A tryptophan on a helix, with two aspartates close by, marks the site on the target, a DNA alkylation repair protein. The binder is a 117-residue nanobody. Structures and outcomes alike come from computational prediction, not measurement.

Target: MYKELEAALLAQKNPQDAAFLQRFFKTGAGEYGEGDKFLGVRVPNVRAVTKQYYKDLSIKDVAELLKSPWHEVRLSALVAMTLQFPKAELCYKTALYKLYIKNIGIGINNWDLVDISCPHIVGAYVFNTDTAALHALARGGLWQKRVAVISTFYFLRKGIVEESLYICELLVDEKHDLLQKAVGWCLREIGKIDEPVLLTFLEQHAATMPRTMLRYSLEKLPQVRRLYYMSLKK

Starting binder: QVQLQESGGGLVQAGGSLRLSCKASGIDLKNVLVTWYRQAPGKERELVALIRDGIGTLTVDSVKGRFTISRDNVQNTVYLEMNNLKPEDTAVYYCNAEHFVLQTDYWGQGTQVTVSS

Predicted starting complex, target first:
Amino acid sequence: MYKELEAALLAQKNPQDAAFLQRFFKTGAGEYGEGDKFLGVRVPNVRAVTKQYYKDLSIKDVAELLKSPWHEVRLSALVAMTLQFPKAELCYKTALYKLYIKNIGIGINNWDLVDISCPHIVGAYVFNTDTAALHALARGGLWQKRVAVISTFYFLRKGIVEESLYICELLVDEKHDLLQKAVGWCLREIGKIDEPVLLTFLEQHAATMPRTMLRYSLEKLPQVRRLYYMSLKK
Amino acid sequence: QVQLQESGGGLVQAGGSLRLSCKASGIDLKNVLVTWYRQAPGKERELVALIRDGIGTLTVDSVKGRFTISRDNVQNTVYLEMNNLKPEDTAVYYCNAEHFVLQTDYWGQGTQVTVSS
Repeated sequence: MYKELEAALLAQKNPQDAAFLQRFFKTGAGEYGEGDKFLGVRVPNVRAVTKQYYKDLSIKDVAELLKSPWHEVRLSALVAMTLQFPKAELCYKTALYKLYIKNIGIGINNWDLVDISCPHIVGAYVFNTDTAALHALARGGLWQKRVAVISTFYFLRKGIVEESLYICELLVDEKHDLLQKAVGWCLREIGKIDEPVLLTFLEQHAATMPRTMLRYSLEKLPQVRRLYYMSLKK
Repeated sequence: QVQLQESGGGLVQAGGSLRLSCKASGIDLKNVLVTWYRQAPGKERELVALIRDGIGTLTVDSVKGRFTISRDNVQNTVYLEMNNLKPEDTAVYYCNAEHFVLQTDYWGQGTQVTVSS
């Protein structure tokens, strides 16, 4: 079954768009997506193809798709996992979760692959089991850290800010641009739910946190507050 | 409910300029990947430009140096500034917003750009 899904995606190959997307997703030497290959299939089409096949994929099928050299094939695998997860029994949810964790930084190696998937798999799983796994991810590499913060968006959609806040505190001194922006984004979302919680975080951290992260976190606050917190430097 | 509305199209002579807008309601455009597409009569829809907060922008080679994509966070609007327009740029222009975390995408209804020679 996974070969039919792979073939359907390959049939939509667009070399012109592939070259364009490889530049946008930073696949060149020294870039965070280095070495990745694209088919040129846009995300709405990847989702449409995936919806035709996801019910018939075993855990082994999904694991094989995650090994693909093609970005959109791995994207389809992750979308399939997110579609399977809510309807699955706990033992299969645990299998999807373990497969996900094993592949962070391997098949799950760009911001879009993380963002489309981790709230629905990692976030959902730890919400019903144990959030300590997110703390361990926050000590890992680039993609583990991004998974840690973005997975808490599952909690944010339920109006729960505490786990997002804790992960943001663990990552507040991160140097990588993609992490500063992810943490800043998460803080911005916390502020939309519970502005006093954001302001308390900013009173503690605004003077020392990275400026990119701070700018991202302030974006939805009134200008007077944005100028105040930006003025708080070391 | 999420809505995207394109505007700013119209008839312009070759060499002219237009600014297209994609205004959103019900979602925050800072949280999405916004893509401009265009579709000329009898042709397939094609990518023109991308913008994602925290990632960057890119325009396809056929419009490089002539088109610029940008975002206004206050207006919750993404723009496509089109300069030195050519008859080949004649198309319906669509914006698409992809929210990765929510696994949803949205389309506008399109705006017509017609470049006369």

Numbering runs sequentially along each chain, not by an antibody scheme. Replacements are always in the binder, and the residues they contact are the target's. The baseline is the best design so far.

## Variant 1

Problem: In CDR3, Phe100 rests against Val43, Trp111, Asp112, Asp115 and Ile116, while Asp105 touches Pro44 and salt-bridges Arg47. Were the binder to carry F100I and D105E, how would it fare?

Solution: Likely far worse than the baseline. No reliable complex emerges. Losing the broad aromatic ring is a plausible cause, though neither replacement is isolated.

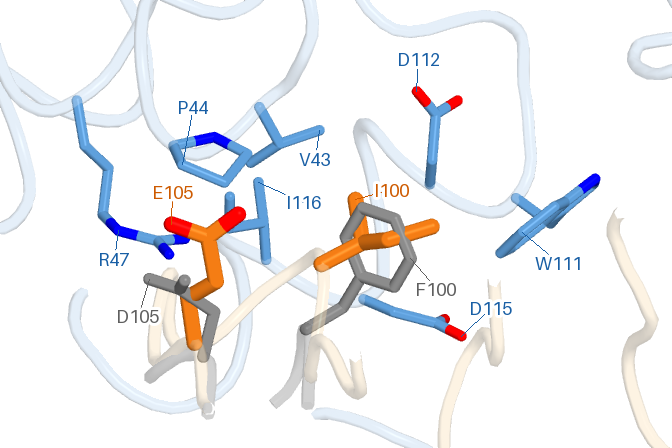
F100I and D105E overlaid on the baseline pose near target Arg47 and Trp111, with old side chains gray, new ones orange and target residues blue. These views use one predicted model apiece and draw its polar contacts as dashes; the description keeps to bonds found in a majority of the models.

## Variant 2

Problem: In CDR2, Ile55 contacts Phe24 and Trp111, Gly56 grazes Phe24, and Leu58 lies against Phe20, Arg23 and Phe24. After I55H, G56L and L58V, how well is the nanobody predicted to bind?

Solution: Probably far less well. It cannot be placed with confidence, so no contacts explain the drop.

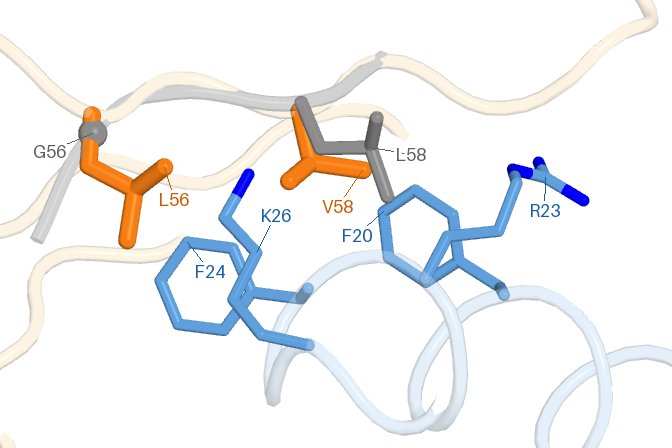
L58V and G56L overlaid on the baseline pose near target Phe20 and Phe24.

## Variant 3

Problem: CDR1's Leu33 and CDR2's Leu58 both lean on Phe24. Is the variant with L33H and L58R predicted to bind more strongly?

Solution: No, it appears far weaker, with no dependable pose. Polar groups may suit this aromatic patch poorly, and the new arginine could repel target Arg23.

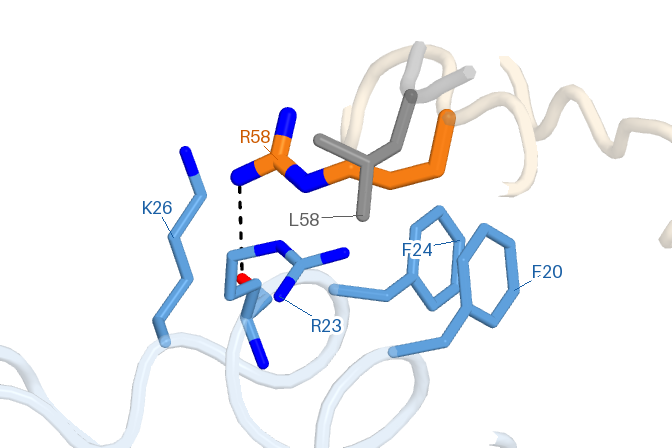
L58R beside target Phe20, Arg23, Phe24 and Lys26.

## Variant 4

Problem: CDR1's Lys30 touches Glu219 and the like-charged Arg188, while Leu58 covers Phe20, Arg23 and Phe24. Tag the variant with K30R and L58G: better, worse or tie.

Solution: Better, by prediction, and it becomes the baseline. Arg30 salt-bridges Glu219 and reaches Lys220. This may outweigh the nearby positive charges, Gly58's faint contacts and the framework's lost contacts with Arg42, but either replacement could be responsible.

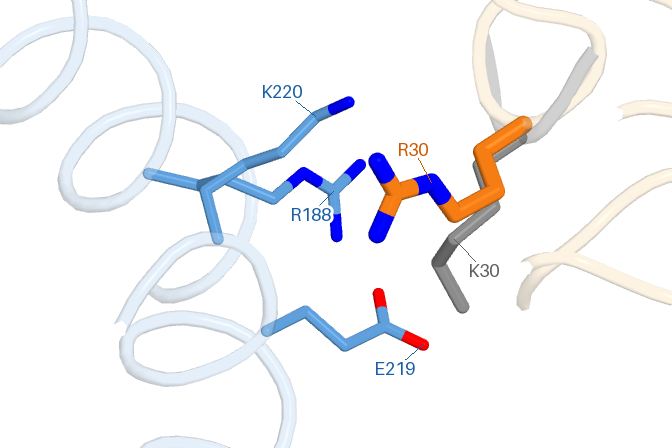
K30R beside target Arg188, Glu219 and Lys220.

## Variant 5

Problem: Asp105 sits against Pro44 and pairs with Arg47. Does D105Q strengthen or weaken the modelled complex?

Solution: It strengthens it and is carried forward. Gln105 keeps Pro44 but gives up the salt bridge, while binder Gln103 gains a hydrogen bond to Arg47. The neutral amide may free that arginine for a better-placed partner.

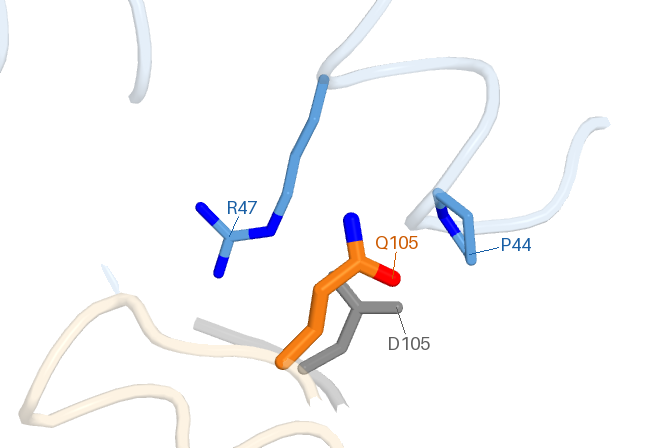
D105Q beside target Pro44 and Arg47.

## Variant 6

Problem: CDR2's Thr59 brushes Phe20, and CDR3's Asn96 brushes Pro44. Gln103 hydrogen-bonds to Arg47, Thr82 and the Ile116 backbone. How would a binder carrying T59I, N96Y and Q103N fare?

Solution: Likely on par with the baseline, which stays. Tyr96 settles against Pro44, while the shorter Asn103 keeps Arg47 but loses Thr82 and Ile116. Gain and loss may cancel.

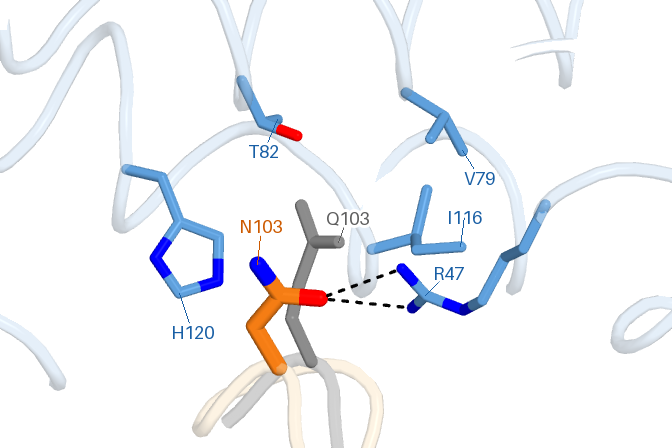
Q103N beside target Arg47, Thr82, Ile116 and His120.

## Variant 7

Problem: CDR1's Asp28 salt-bridges Lys192 and Lys220, Ile55 contacts Phe24 and Trp111, and Gln105 touches Pro44. After D28Q, I55Y and Q105V, how well is the nanobody expected to bind?

Solution: Probably less well. Tyr55 hydrogen-bonds to Arg146 and reaches Leu178 and Lys181 but leaves Phe24, while Val105 shifts to Arg47. Gln28 loses both salt bridges, perhaps costing more than the new contacts repay.

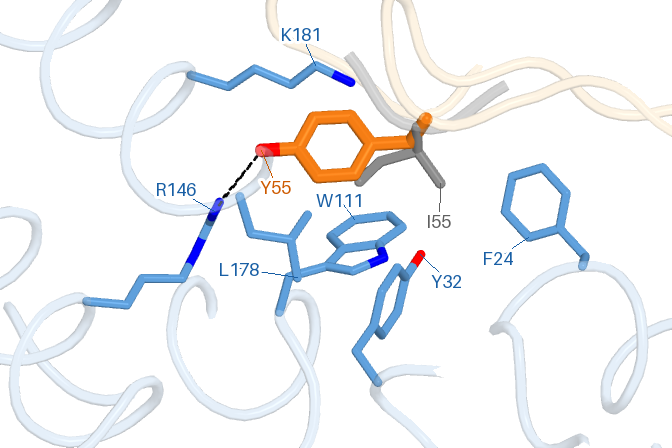
I55Y among target Phe24, Trp111, Arg146 and Lys181.

## Variant 8

Problem: CDR3's Thr104 only skims Arg47. Is the T104V variant predicted to bind more strongly?

Solution: No, it appears comparable and is not kept. The similarly sized valine also skims Arg47, suggesting that the hydroxyl contributes little.

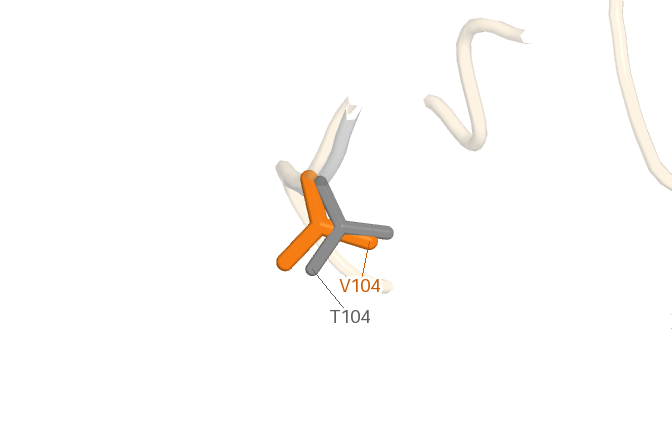
T104V, with no target residue close enough to draw.

## Variant 9

Problem: CDR2's Leu50 rests on Phe20 and Phe24. In CDR3, Glu98 touches Val43 and salt-bridges Arg47, and Leu102 meets Arg157. Is the variant with L50N, E98D and L102F better, worse or tied?

Solution: Worse, as computed. Asp98 keeps the salt bridge but loses Val43, and Phe102 still meets Arg157. Asn50 remains against both phenylalanines, where a polar amide is probably a poor match.

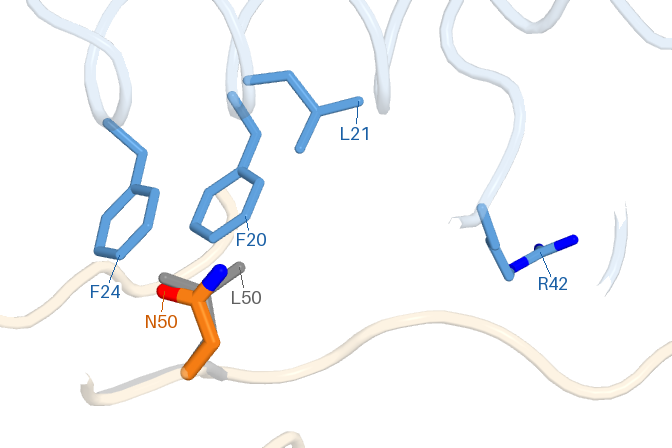
L50N beside target Phe20 and Phe24.

## Variant 10

Problem: CDR2's Thr57 grazes Phe24, CDR3's His99 grazes Arg47 and Trp185, and Leu102 leans on Arg157. Do T57S, H99D and L102A strengthen or weaken the predicted complex?

Solution: They strengthen it, and all three join the baseline. Ser57 still grazes Phe24, Asp99 has no lasting partner, and Ala102 only brushes His120. Elsewhere, binder Arg30 gains packing against Lys220 while CDR3 loses some. The contacts do not explain the gain.

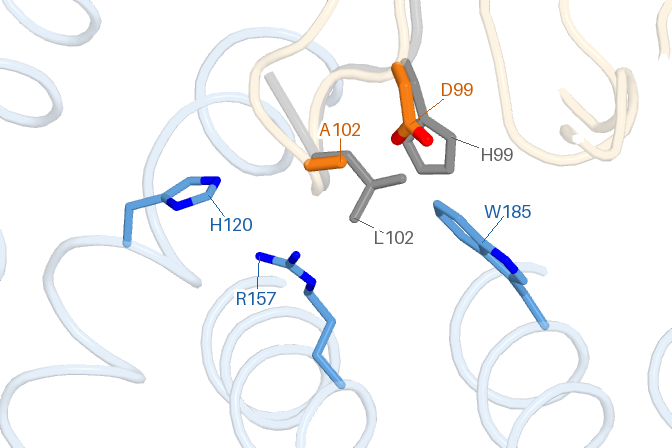
L102A and H99D near target His120, Arg157 and Trp185.

## Variant 11

Problem: Ser57 and Gly58 lightly touch Phe24 and Phe20, respectively. CDR3's Val101 nestles against Phe153 and Trp185, its backbone hydrogen-bonded to His120. Were the binder to carry S57V, G58F and V101Q, how would it fare?

Solution: Likely far worse. Phe58 covers Phe20, Arg23 and Phe24, and Gln101 keeps valine's partners, but binder Gly54 loses its backbone hydrogen bond to Lys181. An amide among aromatic rings, or bulk displacing CDR2, may be to blame.

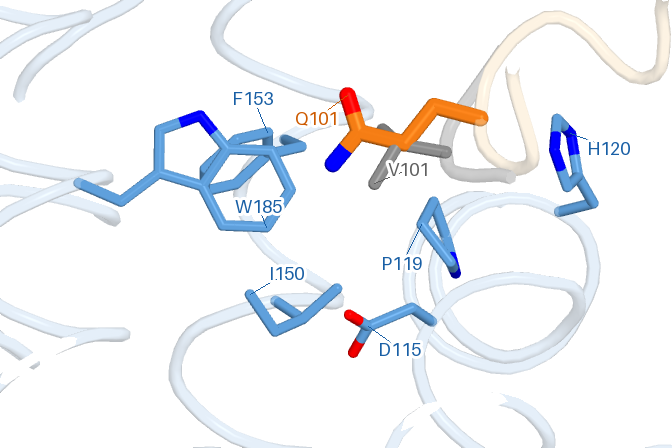
V101Q among target His120, Phe153 and Trp185.

## Variant 12

Problem: Glu98 salt-bridges Arg47, Gln103 hydrogen-bonds to Arg47, Thr82 and Ile116, and Gln105 touches Pro44. After E98L, Q103L and Q105L, how well is the nanobody predicted to bind?

Solution: Probably less well. Leu103 and Leu105 pack against the target, but Leu98 hardly engages. Of these polar links, only a backbone hydrogen bond to Arg47 is left, suggesting that hydrophobic packing cannot replace the network.

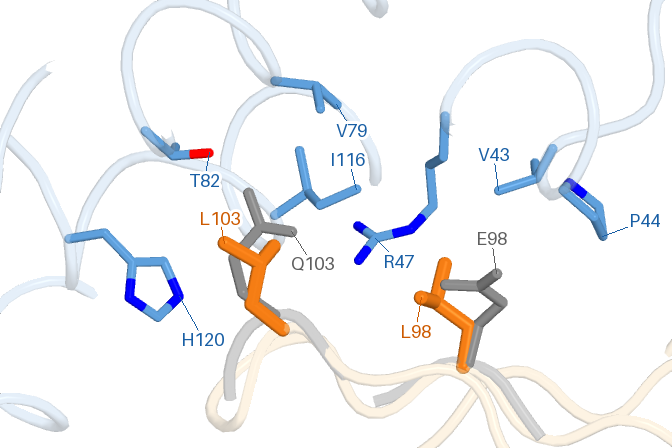
Q103L and E98L near target Val43, Arg47, Thr82 and Ile116.

## Variant 13

Problem: CDR1's Thr35 skims Arg42, CDR2's Asp53 lies near the like-charged Glu219, and Phe100 sits among Val43, Trp111 and Ile116. Is the variant with T35V, D53K and F100R predicted to bind more strongly?

Solution: No, it appears far weaker, and its placement is uncertain. Despite target Asp112 and Asp115 nearby, arginine may be unable to replace the ring's packing, though the other replacements could contribute.

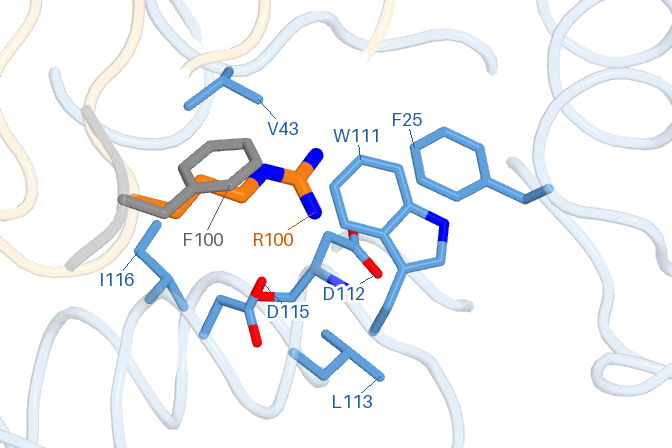
F100R overlaid on the baseline pose near target Trp111, Asp112 and Asp115.

## Variant 14

Problem: Leu50 lies against Phe20 and Phe24. Does L50S strengthen or weaken the modelled complex?

Solution: It weakens it. Ser50 still contacts both rings, and binder Arg52 even gains a salt bridge to Asp115. The small, polar serine probably buries the aromatic surface less well than leucine.

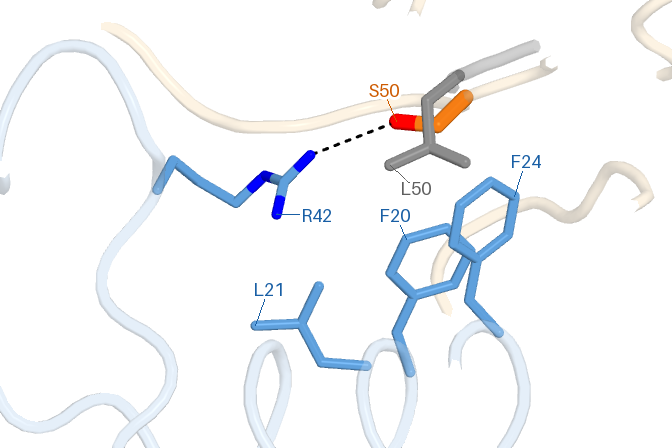
L50S beside target Phe20 and Phe24.

## What the predictions favor

Variant 10 is the best overall and is predicted to bind far better than the start. It carries K30R, T57S, L58G, H99D, L102A and D105Q.

Final binder: QVQLQESGGGLVQAGGSLRLSCKASGIDLRNVLVTWYRQAPGKERELVALIRDGIGSGTVDSVKGRFTISRDNVQNTVYLEMNNLKPEDTAVYYCNAEDFVAQTQYWGQGTQVTVSS

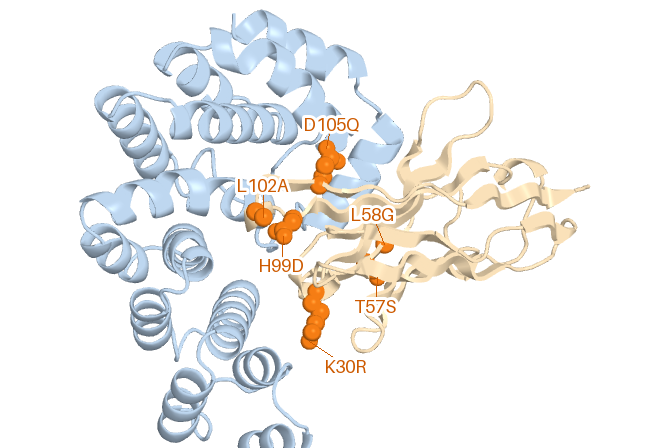
The final complex, with the target pale blue, the binder pale orange and side chains that differ from the start as orange spheres.

The predictions favor hydrophobic side chains against the target's aromatics: Leu33, Leu50 and Ile55 around Phe24, Phe100 beside Trp111, and Val101 against Phe153 and Trp185. Of these, only position 50 is tested alone.

Around that core, they favor matched polar partners: acidic Asp28 for Lys192 and Lys220, basic Arg30 for Glu219, and Glu98 and Gln103 for Arg47. Neutral glutamine is preferred to aspartate at binder position 105. Small residues at 58 and 102 accompany gains, though never in isolation.

The predictions argue against polar side chains at 50 and, on evidence from combined replacements, against removing the ring at 100, making 101 polar, or trading the polar network around target Arg47 for leucines.